Substitutions in a minibinder against a Tepidibacillus nucleotidase

Our starting design is a helical minibinder of 88 residues, modelled with its first two helices lying against a nucleotidase from Tepidibacillus. All the structures and binding outcomes we discuss are computed, and none is measured.

Target: MEREFTLGIDIDGTVTDPFTFIPHLNQYFKQNFKMEDITTYDILKIYHITEEEYEKWHSKYGASVYQNAPLAKDAKEVLLDLQKNYRLIYITARSEEYREPTMKWFESNQIPFDRVVMTGNAFKCDQAIKYQVDLFLEDHYDAARTMGQKLQIPILLFDTPYNQGQLPNNVIRIHSWKEAKRIIDQYAQNKRLRKNP

Starting design: MFDYFLSRYWSIYNEELDRIAERSGGNYDKEFLDEMYERLSDKAEELYEKFKESLKNGGNYREAVKKFRKELEEYAEYLKDLLKEKIQ

Backbone model:
Amino acid sequence: MEREFTLGIDIDGTVTDPFTFIPHLNQYFKQNFKMEDITTYDILKIYHITEEEYEKWHSKYGASVYQNAPLAKDAKEVLLDLQKNYRLIYITARSEEYREPTMKWFESNQIPFDRVVMTGNAFKCDQAIKYQVDLFLEDHYDAARTMGQKLQIPILLFDTPYNQGQLPNNVIRIHSWKEAKRIIDQYAQNKRLRKNP
Amino acid sequence: MFDYFLSRYWSIYNEELDRIAERSGGNYDKEFLDEMYERLSDKAEELYEKFKESLKNGGNYREAVKKFRKELEEYAEYLKDLLKEKIQ
């Protein structure tokens, strides 16, 4: 039974602090936005900047921001525990060109993984199916809702100001990595019992 | 990088659907609203595949982004009209 249960895990805003970008954007664009001000995924609207301005910043600083991103609270502790029993497949919207800073982040923080999949986009259903993901962890509202509608697996959505809204029944809003662990263990146990009644 | 911009457009139009449902005071068919989200996500993914194919064939990046945004926006307007009509 070792590691037959597979977790799909988003990186940005899930294992990294969801407000990783905000101090950097504040510094570069001369703003002082706080966590409670980030109520939409549309950062460009919040900062009142163009796509070109954001792209210029991201191309110059994005790799460094990814490489040095702070961990989400309790993420490392819980992931080290989860790896004992579950496959850890990270599926990220980061494009392949950012693989090196991403892998350095895993190395420097000693974060366990079985695979890191760089999709380059927010459409993760195909990869979740390919790797036979049993449960997915996300912070992105539209990605979680879409996976919930298209997949027959539980989706855990980390609660943030920018991901509020109605959710399919199989998308479960959670508030911590410790809560995530309890729910993951519960689903894994239920699957095991169905196989060995 | 440009995958964030395309995802951003998708999220913006989902938020517009949310606002229509919210302004109805909760007087809407939940299954119909869910269908609107699903149709928008399917269209966005279809348009993203067309975007990638255009770039693979040597297309101009800025023109491909504009086409994606225009086509998604047109489809989102259609879905918004359907939702508004259904709420009545």

On binder helix 1, Y4, F5, R8 and Y9 meet the target between Y41 and E55, while binder W10 rests near target F123 and D142. Helix 2 also covers target F123 and reaches R145, Q149 and K150. Each design is made from the best design so far, and only improvements are carried forward.

Binder D3 lies against target G120 and N121. Would you expect D to A at position 3 to loosen the binder's hold?

Result: No, the predicted hold tightens, and we keep A3. It retains both neighbours and adds target A93. A methyl group probably suits this uncharged patch better than a carboxylate, which is costly to take out of water.

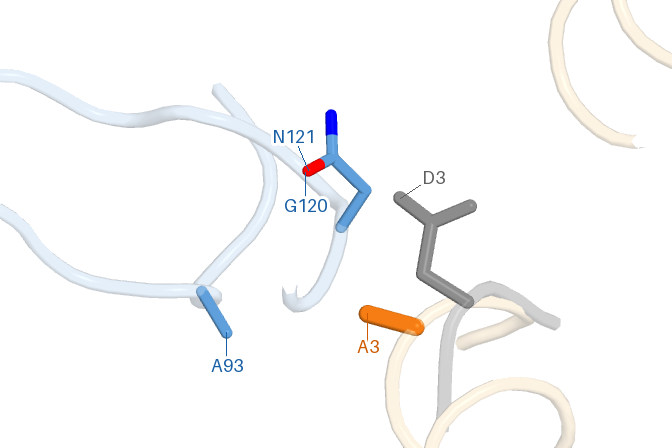
D to A at position 3, with the old side chain gray, the new one orange, and target A93, G120 and N121 blue. Throughout, dashed lines are the polar contacts of just the one model drawn; the text counts only contacts that most of the models share.

Farther along helix 1, D18 forms a salt bridge with target R145. With D to E at position 18, would the binder lose grip?

Result: No, its modelled grip stays about the same. The longer acid only grazes target R145 and its surroundings, suggesting that the bridge contributes little.

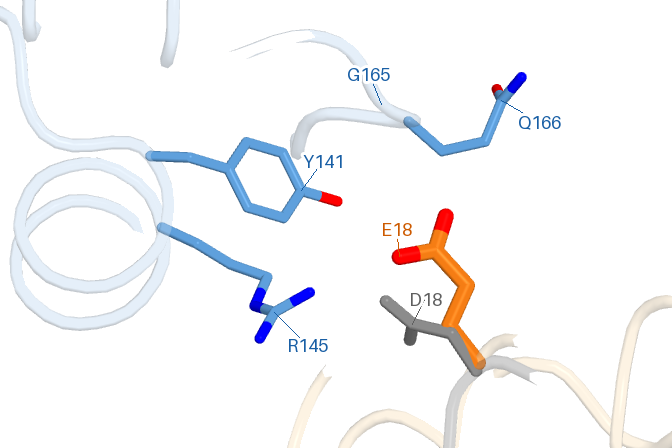
D to E at position 18, with target Y141, R145, G165 and Q166.

On helix 2, E38 brushes target Q149 and K150, and binder S41 brushes target F123, T146 and K150. What happens with E to M at position 38 and S to N at position 41?

Result: Predicted binding goes down. The methionine settles against target Q149 and K150, and the asparagine hydrogen-bonds to target T146. These closer contacts do not explain the loss.

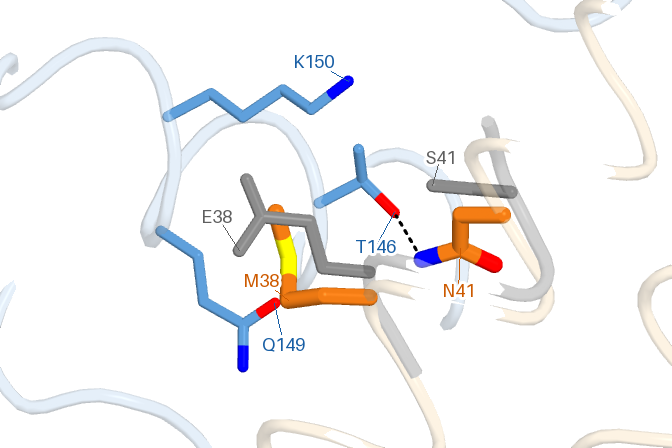
S to N at position 41 and E to M at position 38, with target T146, Q149 and K150.

Back on helix 1, F5 leans on target E51. Can you tell me whether F to Y at position 5 makes a weaker binder?

Result: Yes, a far weaker one is predicted, with no reliable placement on the target. Perhaps this spot cannot accommodate the added hydroxyl.

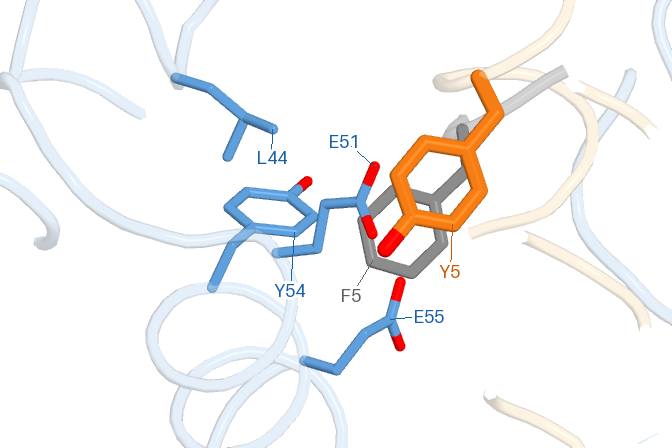
F to Y at position 5, with target L44, E51, Y54 and E55.

Binder E45, on helix 2, touches target F123 and sits near the like charge of target D126. Would E to G at position 45 beat the best design so far?

Result: No, it is predicted to fall far short, and its pose is uncertain. Glycine removes the repulsion, but losing the side chain's packing and making the helix more flexible may cost much more.

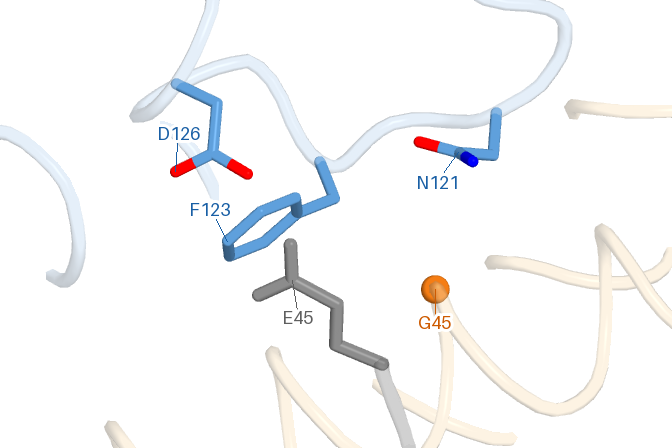
E to G at position 45, with target N121, F123 and D126.

Binder Y9 touches and hydrogen-bonds to target E51, while binder A44 meets target F123. Would you expect Y to H at position 9 with A to V at position 44 to loosen the hold?

Result: Yes, the computed hold loosens greatly. Valine still meets target F123, but histidine scarcely reaches target E51, and binder M1 leaves target Y54. The lost hydrogen bond or the bulkier, branched valine could be responsible.

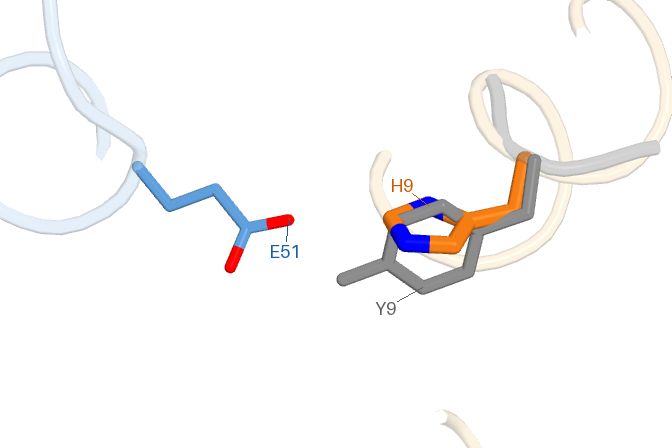
Y to H at position 9, with target E51.

Binder S7, on helix 1, rests against target Y41. With S to A at position 7, would the binder lose grip?

Result: No, its predicted grip tightens, and we keep A7. The contact is unchanged, so we can only infer a reason: alanine favors a helix and puts a nonpolar surface beside the tyrosine.

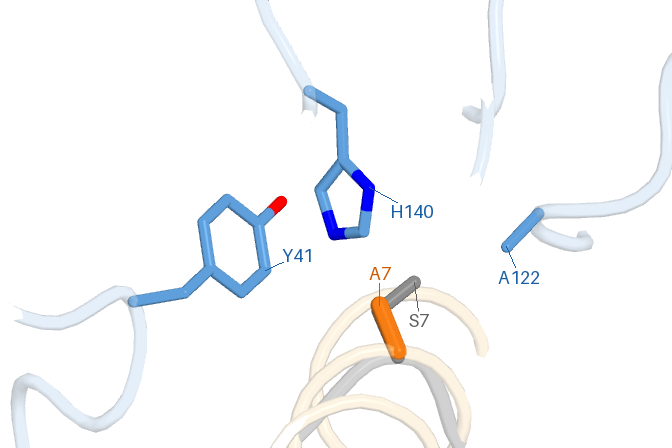
S to A at position 7, with target Y41, A122 and H140.

F2, in the binder's opening loop, has no lasting contact with the target. What happens with F to S at position 2?

Result: Binding is expected to drop. Serine hydrogen-bonds to target E55, but binder M1 comes away from target Y54, E55 and H58. The phenylalanine may help position this end of the chain.

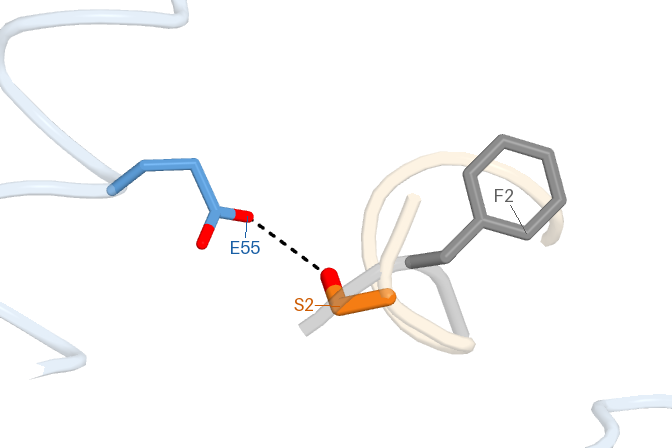
F to S at position 2, with target E55.

Binder E45 still sits beside target F123 and D126. Does E to K at position 45 make a weaker binder?

Result: Not weaker, just about equivalent in the prediction. Lysine keeps the contact with target F123 and forms a salt bridge with D126. Set beside the glycine result, this suggests that packing or helix stability matters more here than charge.

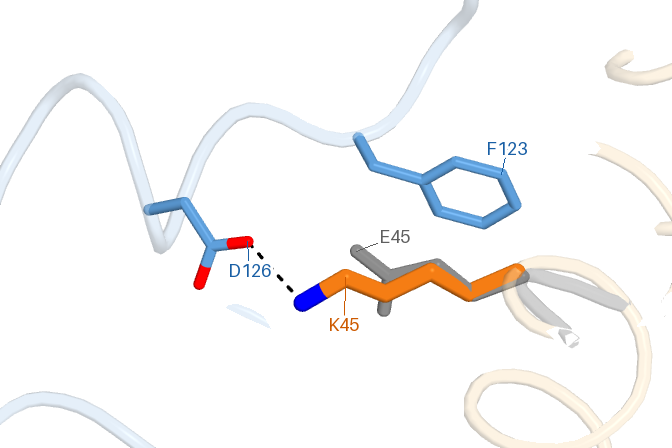
E to K at position 45, with target F123 and D126.

Binder F5 touches target E51, and binder N14 touches and hydrogen-bonds to target D142. Would F to L at position 5 with N to R at position 14 beat the best design so far?

Result: Yes, it is predicted to, and we keep both. Leucine fits against target L44, E51 and E55, while arginine lies along target Y141 and forms a salt bridge with D142. Binder S11 gains target Y41 and H140, and binder E15 bonds to target T40, although binder A3, L6 and W10 lose some packing. Either substitution, or both, could supply the gain.

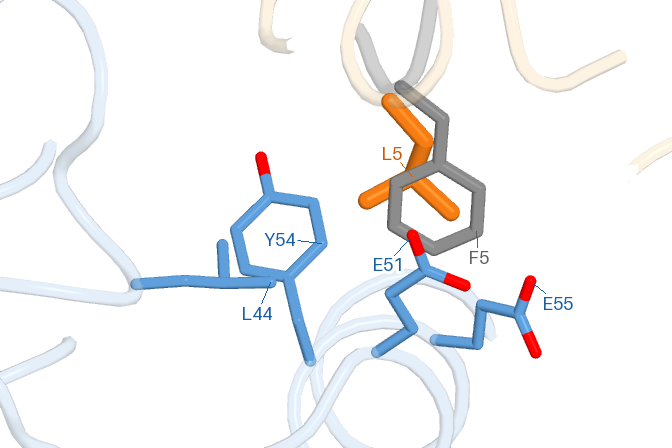
F to L at position 5, with target L44, E51, Y54 and E55.

On helix 2, D34 pairs with target R145 and makes a backbone hydrogen bond to target Q149. Binder E45 remains by target F123 and D126. Would you expect D to N at position 34 with E to K at position 45 to loosen the hold?

Result: Yes, the modelled hold loosens greatly, leaving no dependable pose to explain why. Lysine was tolerated in an earlier design, so we cannot simply blame it.

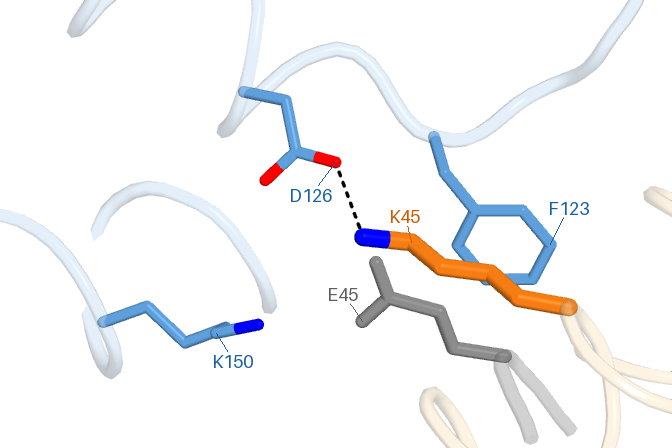
E to K at position 45, with target F123, D126 and K150.

Binder F2 still has no steady partner, and Y37 on helix 2 lies against target R145. With F to S at position 2 and Y to L at position 37, would the binder lose grip?

Result: No, its computed grip stays about the same. Serine touches target H58 and leucine still meets target R145, while binder S11 and Y28 lose hydrogen bonds to target H140 and Q166. The ring at position 37 may be dispensable, or the substitutions may offset each other.

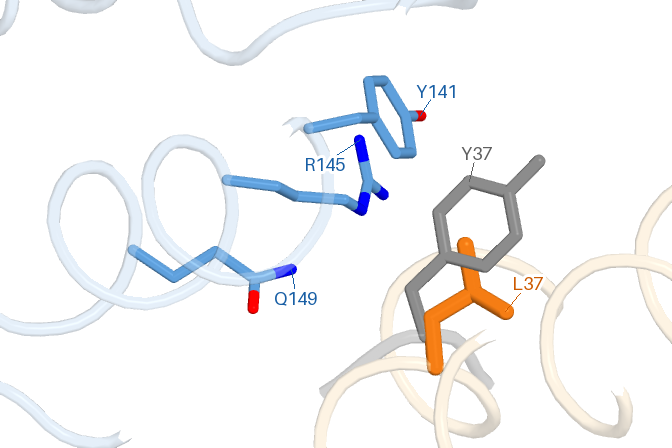
Y to L at position 37, with target Y141, R145 and Q149.

What happens if we change only that unpartnered phenylalanine, with F to S at position 2 in the best design so far?

Result: Predicted binding goes down. The serine touches target H58 and makes a backbone hydrogen bond to E55, and binder M1 bonds to target S95 and E97. However, binder Y28 and D34 lose their links to the target, and binder R14 approaches the like charge of target R145. Those shifts may outweigh the gains.

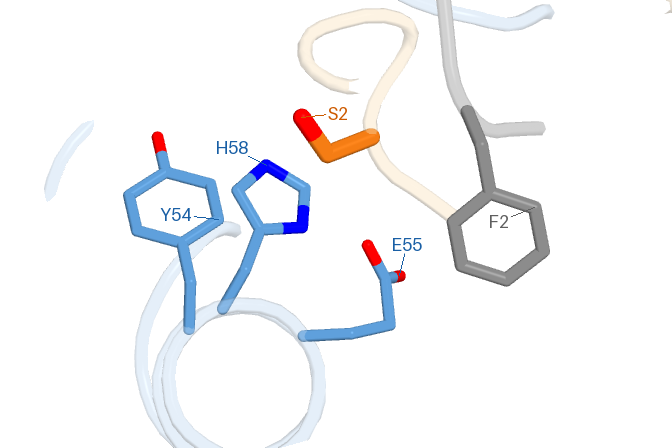
F to S at position 2, with target Y54, E55 and H58.

Return to binder D34 and its links to target R145 and Q149. Does D to N at position 34, by itself, make a weaker binder?

Result: No, the prediction is about even. A hydrogen bond to target R145 replaces the salt bridge and apparently suffices, though binder Y28 loses target Q166. The earlier large loss with lysine at position 45 may therefore reflect the combination.

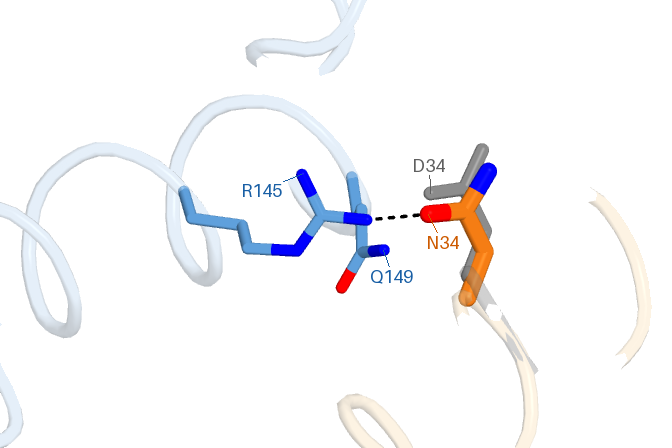
D to N at position 34, with target R145 and Q149.

I12, on helix 1, touches target D42, and binder D34 holds target R145 and Q149. Would I to R at position 12 with D to N at position 34 beat the best design so far?

Result: Probably not, as they are predicted to be level. Arginine forms a salt bridge with target D42 and touches K45, but asparagine only skims its partners, and binder R19 nears the positive target K45. Gains and losses may cancel.

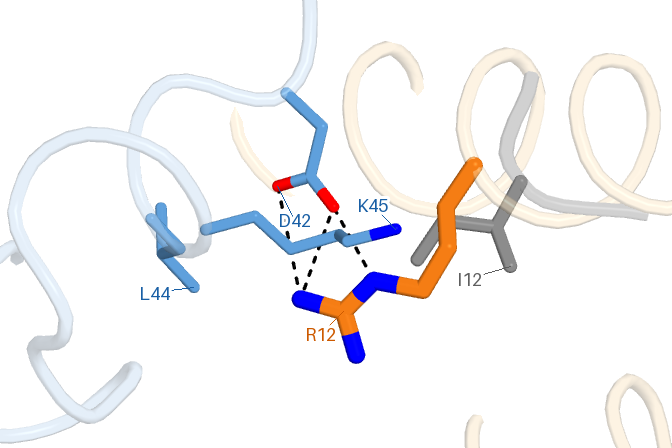
I to R at position 12, with target D42, L44 and K45.

Binder S11 touches target Y41 and hydrogen-bonds to H140 and D142, while binder E45 adjoins target F123 and D126. Would you expect S to N at position 11 with E to R at position 45 to loosen the hold?

Result: Yes, the predicted hold is far looser, and no trustworthy pose emerges. Asparagine may be too large for the serine's niche, but the arginine could also be responsible.

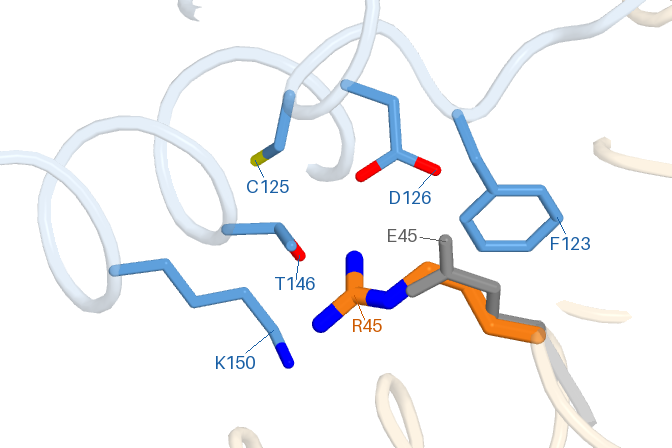
E to R at position 45, laid onto the earlier design's pose, with target F123, C125, D126, T146 and K150.

On binder helix 3, R62 touches target E52 and forms a salt bridge with E55. With R to K at position 62, would the binder lose grip?

Result: No, its expected grip is about the same. Lysine makes no persistent contact, so this bridge appears dispensable.

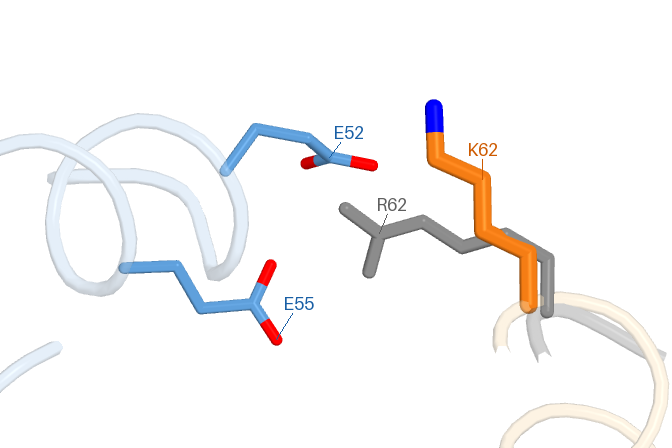
R to K at position 62, with target E52 and E55.

Binder W10 nestles among target F123, H140, D142 and T146, while L82 on helix 3 has no regular target contact. What happens with W to F at position 10 and L to K at position 82?

Result: Modelled binding roughly stays put. The smaller ring keeps target F123 and D142, and lysine finds no partner. Binder L5 and S11 lose contacts, but binder A3 and L6 regain target A93 and F123, which may compensate.

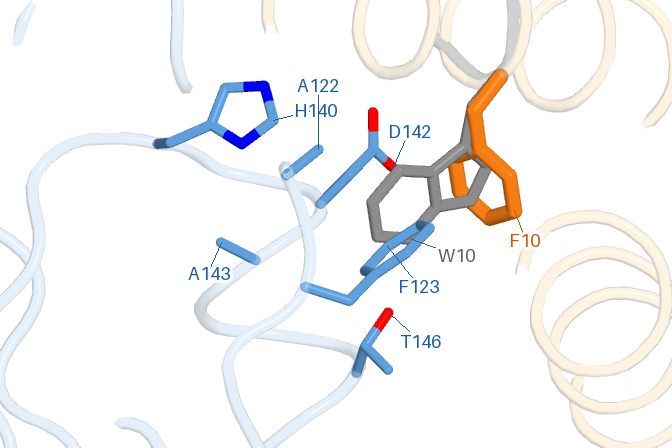
W to F at position 10, with target A122, F123, H140, D142, A143 and T146.

The best design overall carries D to A at position 3, F to L at position 5, S to A at position 7 and N to R at position 14, all on helix 1. It is predicted to bind far better than the start, with a confidently modelled interface.

Final design: MFAYLLARYWSIYREELDRIAERSGGNYDKEFLDEMYERLSDKAEELYEKFKESLKNGGNYREAVKKFRKELEEYAEYLKDLLKEKIQ

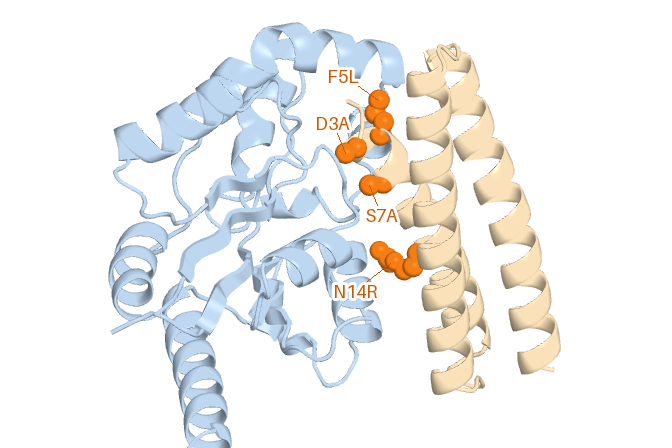
The final complex, with the target pale blue, the binder pale orange, and side chains that differ from the start as orange spheres.

So what does this target want? The predictions favor alanine at binder positions 3 and 7, facing target N121 and Y41. As a pair, they favor leucine at position 5 near target L44 and arginine at position 14 against target D142. Binder Y4 and R8, never varied, supply an aromatic ring near target Y41 and a positive charge between target D42 and E51. The favored design also keeps hydrogen-bonding tyrosine and serine at positions 9 and 11, and covers target F123 with an aromatic ring at position 10, alanine at 44 and a long side chain at 45.

The predictions argue against tyrosine at position 5, glycine at 45 and serine alone at 2, and against the paired substitutions tried at 9 and 44, 38 and 41, 34 and 45, and 11 and 45. They favor side chains that fit while preserving neighbouring contacts, and an added hydrogen bond or salt bridge does not by itself promise a gain.